Side-chain swaps in an antibody against the RQC P-site tRNA stabilizing factor

The target is the RQC P-site tRNA stabilizing factor from Oscillospiraceae: MRLDKYLKVSRIIKRRTVANEVCDAGKAVVNGKVARASYDVKVGDVVELNFESRSVKFRVDKVVETIRKEDVSSMYTPL

The starting antibody Fv, with heavy (HC) and light (LC) chains each numbered sequentially: VH: QITLKESGPTLVKPTQTLTLTCTVSGFSLTDHYVHWIRQPPGKALEWLGVIFTSGKTYYNAAFMSRLTITKDNSKNQVVLTMNNMDPVDTATYYCARREPGIIKFDYWGQGTLVTVSS VL: DIQMTQSPSSLSASVGDRVTITCKASQDIDYDLAWYQQKPGKAPKLLIYDASNLHTGVPDRFSGSGYGTDFTFTISSLQPEDIATYFCQQFYDPPYTFGQGTKLEIK

Structure prediction before any mutation:
């Protein structure tokens, strides 16, 4: 699954176009390497989103195409 | 300290071209988008357009035929050009920044009033 | 274009009062809505983004709620420095459109 789609499905970033902005700006780091929006996300990946005022860091636990809103927290572990 | 400042003429005659410069400090134009927004006296704000970090632009369709936004990253400047000015274009013009991936205008310039009159 | 209808257009209240302002979108905008404060002769100041998220440095007496088309902005205990015009803005789809504002005055 593409990184921009993963961020949207997991609701870490609500809109796919916004997730794409984050990746295209070089703000997404996967396993210590800057990742493009097309990066193929794998279970166990450590993702960091680096914004000006804060960072969001998590480990990928589950990669699924669809998920209920109440279940999105099962997709990742905050770090 | 993050700042944006609009500069340019305060009086423009009908049919003339307006050129405004937004000078930014405390952040890079390679890291943030800059939007132009205007406010006619006593009226709601109107979004004009955006220049992205790549230099690509997106304009409000109502203005796109006469609107150009450009930037110079090394000078920290974003330039608004609006052709064929009319008295209804009298407004305070603002530039505002947006971080990619964040949906908010967190910093605005002080604005510059542009009056369009004979 | 998405129209933002704000009410009331003006409002007078006493210090300590709870103030409520509403904003209605002409279509579903999810929670892509911001609230701004604007004092005369000044630029807008961001208060709330994503309908309910308080911007850094904004006092917690300001709050927002809503989803879809109906949004509410609240000042829990009005202070003298809160005299301003308040307006909403949708961030769902360009052109990004603004409410016409609510002028807030102290009695």
């Amino acid at each position: 699954m593409r990184l921009d789609k993963y961020l949207k499905v997991s609701r870490i970033i609500k809109r796919r176009t916004v997730a794409n902005e984050v990746c295209d700006a070089g703000k997404a780091v996967v396993n210590g390497k800057v990742a493009r929006a097309s990066y193929d996300v794998k279970v166990g990946d450590v993702v960091e989103l680096n914004f000006e005022s804060r960072s969001v860091k998590f480990r990928v636990d589950k990669v699924v195409e669809t998920i209920r809103k109440e279940d999105v927290s099962s997709m990742y572990t905050p770090l | 300290q993050i700042t944006l400042k609009e500069s340019g003429p305060t009086l423009v005659k009908p049919t003339q071209t307006l050129t405004l410069t937004c000078t930014v400090s405390g952040f890079s134009l390679t890291d943030h988008y800059v939007h132009w927004i205007r406010q006619p006296p006593g009226k709601a704000l109107e979004w004009l357009g955006v220049i992205f970090t790549s230099g690509k632009t997106y304009y409000n369709a109502a203005f796109m035929s006469r609107l150009t936004i450009t930037k110079d990253n090394s000078k920290n400047q974003v330039v608004l050009t609006m052709n064929n000015m009319d008295p209804v274009d009298t407004a305070t013009y603002y530039c505002a920044r947006r971080e990619p991936g964040i949906i908010k205008f967190d910093y605005w310039g002080q604005g510059t009033l542009v009056t369009v009159s004979s | 274009d998405i129209q933002m209808t704000q009410s009331p257009s003006s409002l007078s209240a006493s210090v300590g009062d709870r103030v409520t302002i509403t904003c209605k979108a002409s279509q579903d905008i999810d929670y892509d809505l911001a609230w701004y404060q604007q004092k005369p002769g000044k630029a807008p100041k961001l208060l709330i983004y994503d309908a309910s998220n308080l911007h850094t440095g904004v006092p917690d007496r300001f709050s927002g709620s809503g989803y879809g088309t109906d949004f509410t902005f609240t000042i829990s205990s009005l202070q003298p420095e809160d005299i301003a015009t308040y307006f909403c803005q949708q961030f769902y789809d360009p052109p990004y459109t603004f409410g016409q504002g609510t002028k807030l005055e102290i009695k």

All structures and binding effects here come from computation, not measurement.

Problem 1. The first mutant has isoleucine in place of HC Arg98, which forms a salt bridge with target Glu21, and tyrosine in place of HC Ile102, which rests against target Phe51. How does it compare with the start?

Solution. Predicted affinity falls sharply, so the start remains the current lead. No reliable pose emerges. Losing the charge pair is a plausible cause, though the bulkier tyrosine may contribute.

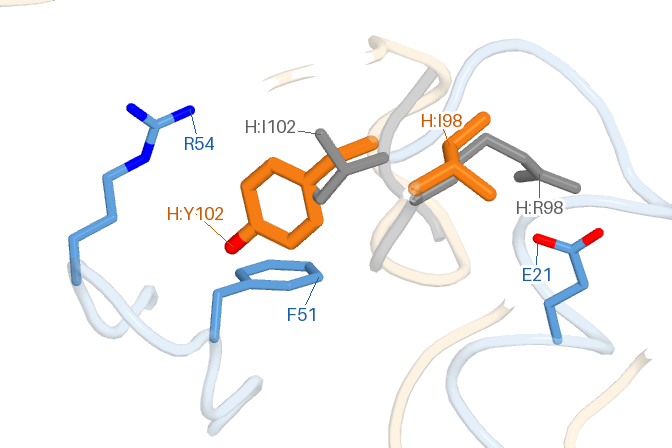
HC Ile98 and Tyr102 overlaid on the earlier pose near target Glu21 and Phe51, with old side chains gray, new ones orange and target residues blue. Dashes in these pictures mark polar contacts in a single prediction; the text counts only contacts that most of the models share.

Problem 2. HC Arg97 pairs with target Glu52, and HC Pro100 nestles against target Glu21, Ala25 and Lys27. What follows from asparagine in place of Arg97 and lysine in place of Pro100?

Solution. The modelled interaction gets much weaker, and the lead stays. The geometry is uncertain, but asparagine cannot keep the salt bridge, and lysine may repel target Lys27.

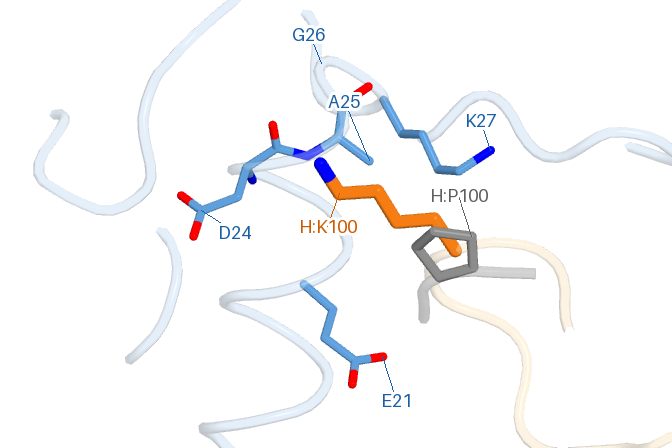
HC Lys100 overlaid on the earlier pose near target Glu21, Ala25 and Lys27.

Problem 3. Consider asparagine in place of HC Arg98, the partner of target Glu21, and tyrosine in place of HC Glu99. That glutamate bridges to the target's Lys27, lies against its Phe51 and hydrogen-bonds to its Glu52 backbone. What happens?

Solution. This mutant comes out far behind in the prediction and is dropped. It cannot be placed with confidence, but removing two complementary charges probably matters.

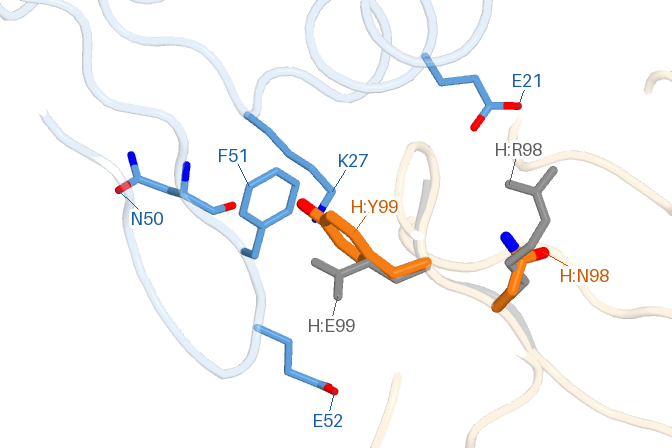
HC Asn98 and Tyr99 superimposed on the earlier pose near target Glu21, Lys27 and Glu52.

Problem 4. LC Asp30 forms a salt bridge with target Lys14, while LC Phe91 grazes target Arg15. What about glutamate in place of Asp30 and tyrosine in place of Phe91?

Solution. Predicted affinity decreases greatly, leaving the lead unchanged. Both swaps are chemically conservative, and without a dependable pose the contacts do not explain the loss.

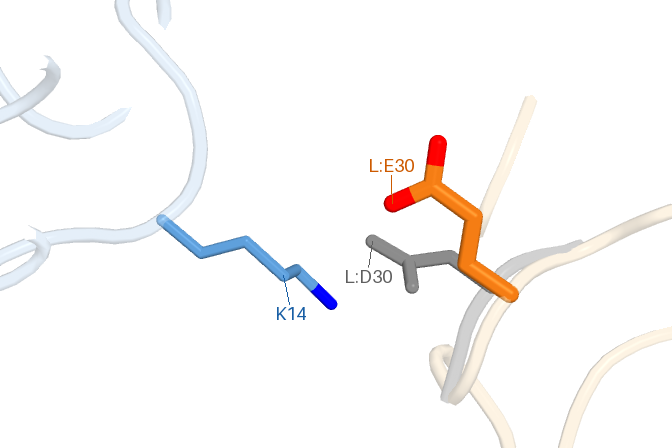
LC Glu30 overlaid on the earlier pose beside target Lys14.

Problem 5. HC Phe52 has no stable target contact, and LC Tyr31 leans on target Lys14. What is the effect of arginine in place of Phe52 and asparagine in place of Tyr31?

Solution. The modelled interaction gets stronger, and this mutant becomes the current lead. HC Arg52 forms a salt bridge with target Glu21, and LC Asn31 hydrogen-bonds to target Lys14. Meanwhile LC Asp30 loses its bridge, and HC Ile103 loosens against target Val18. The new polar contacts may outweigh those losses, although neither swap is tested alone.

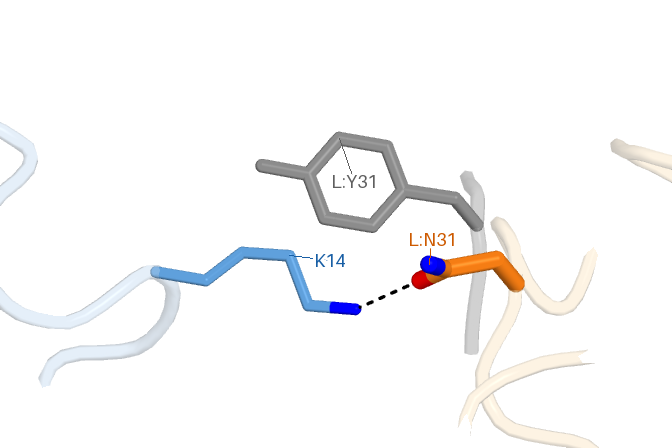
Asparagine in place of LC Tyr31, beside target Lys14.

Problem 6. In the current lead, LC Asp32 bridges to target Lys14 and Arg15, and LC Asp93 to the same arginine. How does a mutant fare with glutamate in place of Asp32 and tyrosine in place of Asp93?

Solution. The pair is predicted to impair binding and is not kept. LC Glu32 holds only target Lys14, and LC Tyr93 merely brushes target Arg15. That arginine loses both acidic partners, the likely cost.

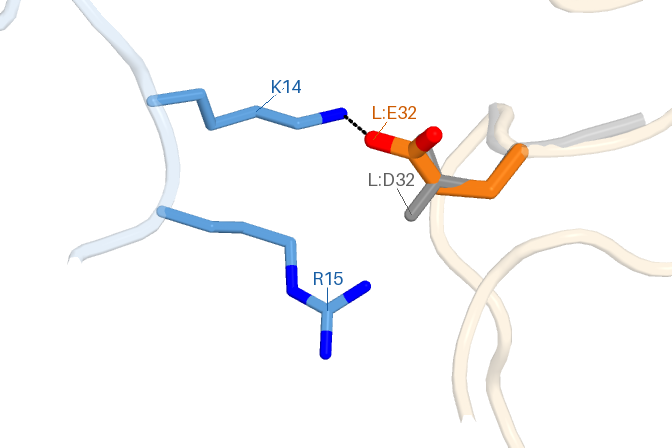
Glutamate in place of LC Asp32, with target Lys14 and Arg15.

Problem 7. HC Ser54 makes no lasting contact, while the backbone of HC Gly101 hydrogen-bonds to target Glu21. What do lysine in place of Ser54 and arginine in place of Gly101 do?

Solution. Predicted affinity falls steeply, and the lead stands. No trustworthy pose results. Glycine lets a backbone approach closely, so arginine may simply lack room.

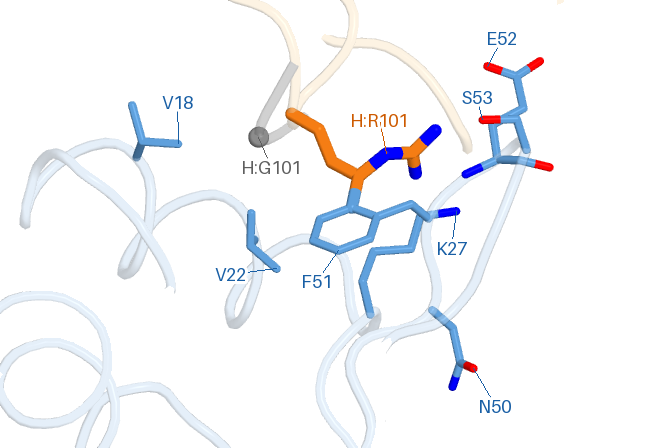
Arginine in place of HC Gly101, among target Val18, Val22, Lys27 and Phe51.

Problem 8. Take proline in place of HC Ile102, which sits against target Phe51, and tryptophan in place of HC Ile103, which just reaches target Val18. Which way does the prediction move?

Solution. The modelled interaction gets far weaker, so both isoleucines stay. The arrangement is unresolved, but proline could distort the loop and tryptophan could crowd it.

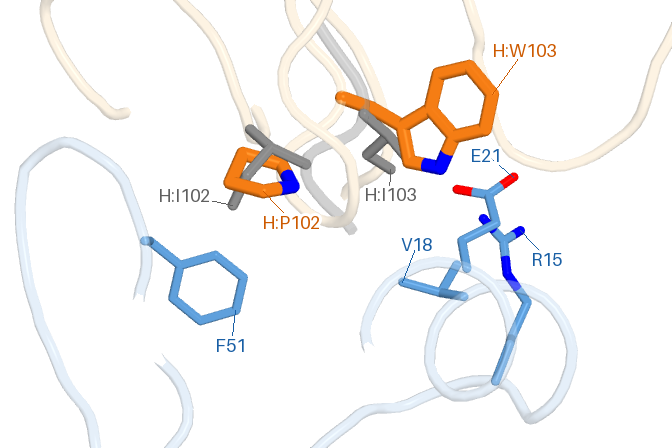
HC Pro102 and Trp103 with target Arg15, Val18, Glu21 and Phe51.

Problem 9. HC Asp31 lightly touches target Lys27, and HC Ser54 has no regular partner. What comes of serine in place of Asp31 and arginine in place of Ser54?

Solution. Predicted affinity rises, and both swaps join the current lead. HC Ser31 still only skims target Lys27. HC Arg54 lies against target Asp24 and forms a salt bridge with it, which may help despite the like charge of target Arg36 nearby. The serine's share is unknown.

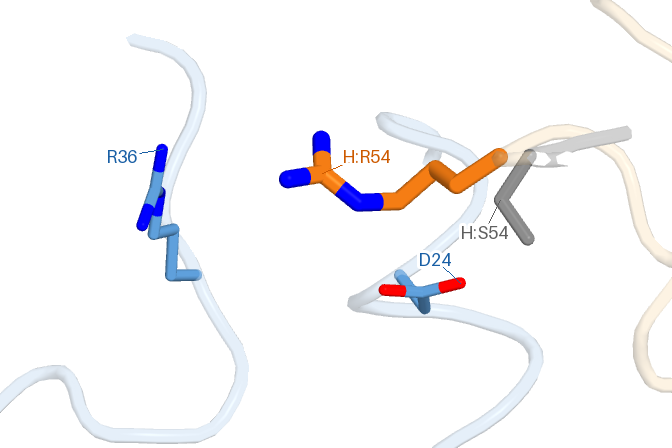
Arginine in place of HC Ser54, with target Asp24 and Arg36.

Problem 10. HC Glu99 pairs with target Lys27, and HC Pro100 fits against target Glu21, Ala25 and Lys27. What results from lysine in place of Glu99 and aspartate in place of Pro100?

Solution. The swaps are predicted to impair binding severely and are discarded. There is no credible pose, but repulsion is plausible, with the lysine facing target Lys27 and the aspartate near target Glu21.

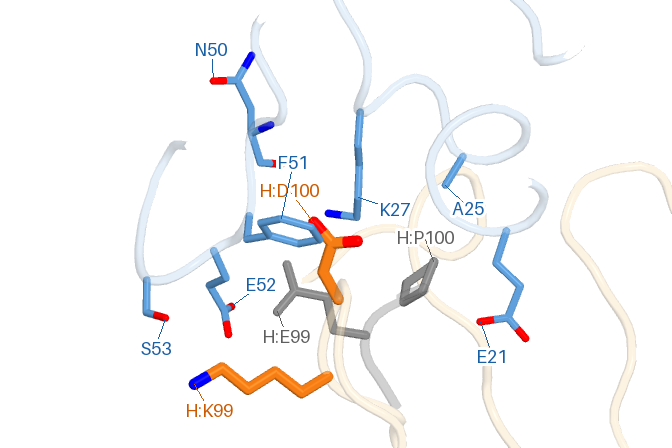
HC Lys99 and Asp100 overlaid on the earlier pose near target Glu21, Lys27 and Glu52.

Problem 11. HC Arg52 and Arg54 now both bridge to target Asp24. What happens with tyrosine in place of Arg52 and threonine in place of Arg54?

Solution. This mutant comes out behind in the prediction, and the lead holds. Neither new residue contacts the target consistently, though the lost bridges need not be the cause.

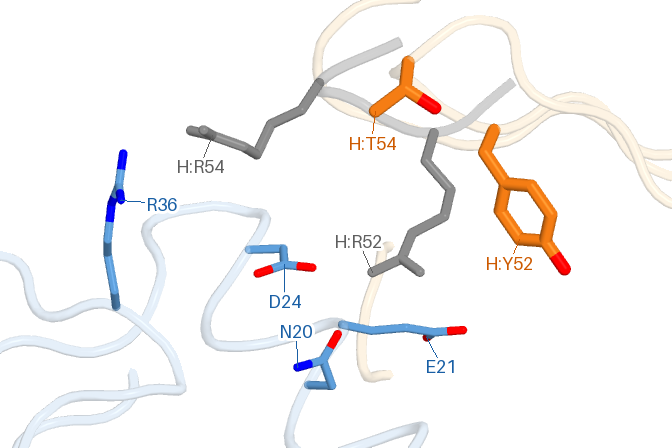
HC Tyr52 and Thr54 with target Glu21, Asp24 and Arg36.

Problem 12. How about leucine in place of HC Arg54, which pairs with target Asp24, and histidine in place of HC Arg97, which pairs with target Glu52?

Solution. Predicted affinity decreases sharply, and neither swap is retained. The pose is uncertain. Histidine is shorter than arginine and mostly neutral, so the bridge from HC 97 is a suspect, as in Problem 2.

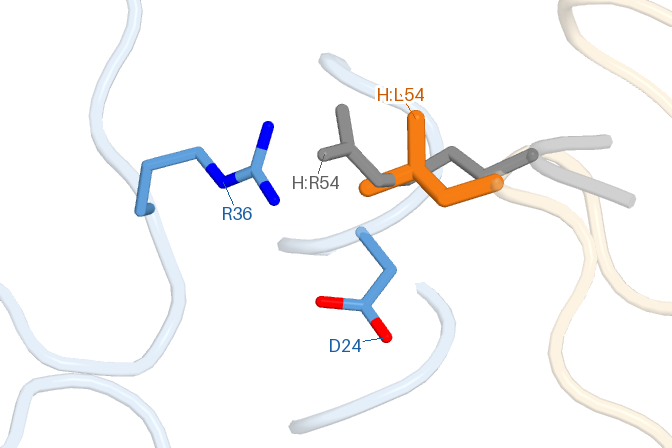
Leucine in place of HC Arg54, with target Asp24 and Arg36.

Problem 13. Return to the arginines that bridge to target Asp24. What follows from glutamate in place of HC Arg52 and threonine in place of HC Arg54?

Solution. Predicted affinity is about unchanged, and the lead is kept. HC Glu52 sits near the like charge of target Glu21, and HC Thr54 finds no steady partner. The bridges to Asp24 therefore seem dispensable. The contacts do not explain why glutamate fares better than tyrosine did.

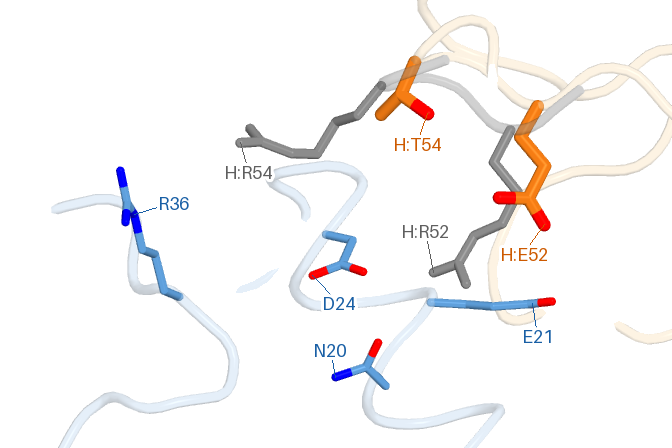
HC Glu52 and Thr54 with target Glu21, Asp24 and Arg36.

Problem 14. HC Arg52 pairs with target Asp24, and HC Ile103 grazes target Val18. What do lysine in place of Arg52 and leucine in place of Ile103 do?

Solution. Predicted affinity increases greatly, making this the current lead. HC Lys52 only brushes target Glu21, and HC Leu103 lightly meets target Lys14, Arg15 and Val18. LC Asp50 gains a salt bridge to target Lys14, while LC Asp93 loses its bridge and HC Arg54 no longer rests on target Asp24. The interface may settle differently, but these contacts do not account for so large a gain.

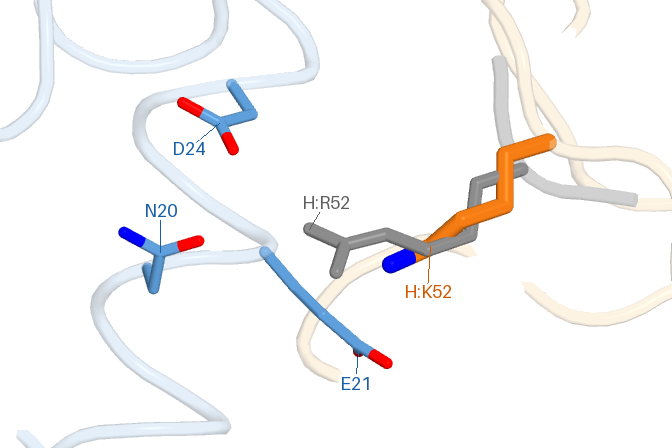
Lysine in place of HC Arg52, with target Asn20, Glu21 and Asp24.

Problem 15. HC Pro100 lies against target Glu21, Ala25 and Lys27, and LC Asn31 hydrogen-bonds to target Lys14. What about glutamate in place of Pro100 and tryptophan in place of Asn31?

Solution. The modelled interaction gets much weaker, and the mutant is set aside. Its placement is unreliable. Glutamate may sacrifice proline's fit and repel target Glu21, while tryptophan may forfeit the hydrogen bond.

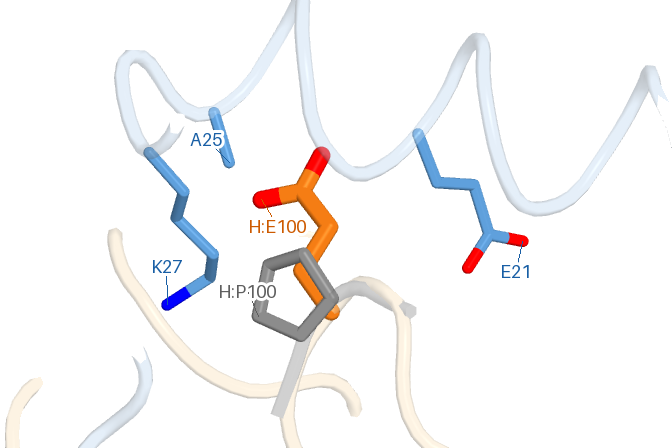
Glutamate in place of HC Pro100, with target Glu21, Ala25 and Lys27.

Problem 16. HC Ser31 skims target Lys27, and HC Gly101 makes a backbone hydrogen bond to target Glu21. What results from aspartate in place of Ser31 and histidine in place of Gly101?

Solution. The mutant comes out far behind in the prediction, so the lead remains. No convincing pose appears. Earlier leads tolerate HC Asp31, which suggests crowding by the histidine.

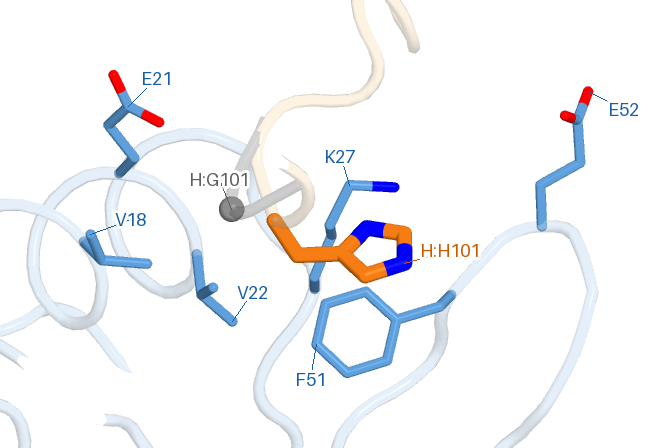
HC His101 overlaid on the earlier pose near target Val18, Glu21, Val22 and Phe51.

The best design is the mutant of Problem 14, far ahead of the start in the prediction. It carries HC Ser31, Lys52, Arg54 and Leu103, plus LC Asn31: VH: QITLKESGPTLVKPTQTLTLTCTVSGFSLTSHYVHWIRQPPGKALEWLGVIKTRGKTYYNAAFMSRLTITKDNSKNQVVLTMNNMDPVDTATYYCARREPGILKFDYWGQGTLVTVSS VL: DIQMTQSPSSLSASVGDRVTITCKASQDIDNDLAWYQQKPGKAPKLLIYDASNLHTGVPDRFSGSGYGTDFTFTISSLQPEDIATYFCQQFYDPPYTFGQGTKLEIK

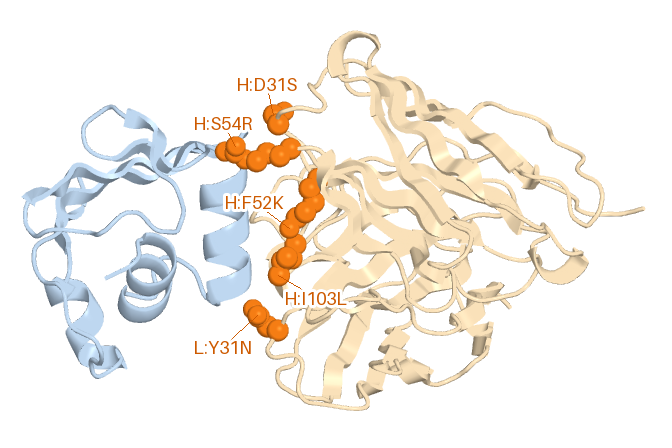
The final complex, with the target pale blue, the binder pale orange and side chains that differ from the start as orange spheres.

The predictions favor a third HC loop that matches the target's mixed charges: Arg97 for target Glu52, Arg98 for target Glu21 and Glu99 for target Lys27. They also favor compact HC Pro100 and Gly101, hydrophobic HC Ile102 against target Phe51, and retain HC Tyr33 against target Glu21. Because swaps come in pairs, these individual roles are inferred.

Around target Lys14 and Arg15, the favored partners are short polar or acidic residues, LC Asn31, Asp32 and Asp50, along with the backbone of LC Tyr92. HC 52 and 54 allow more variety, and lysine at HC 52 together with leucine at HC 103 does best. The predictions argue against removing or reversing the charges at HC 97 to 99, adding charge or bulk at HC 100 and 101, and assuming that a conservative swap is harmless.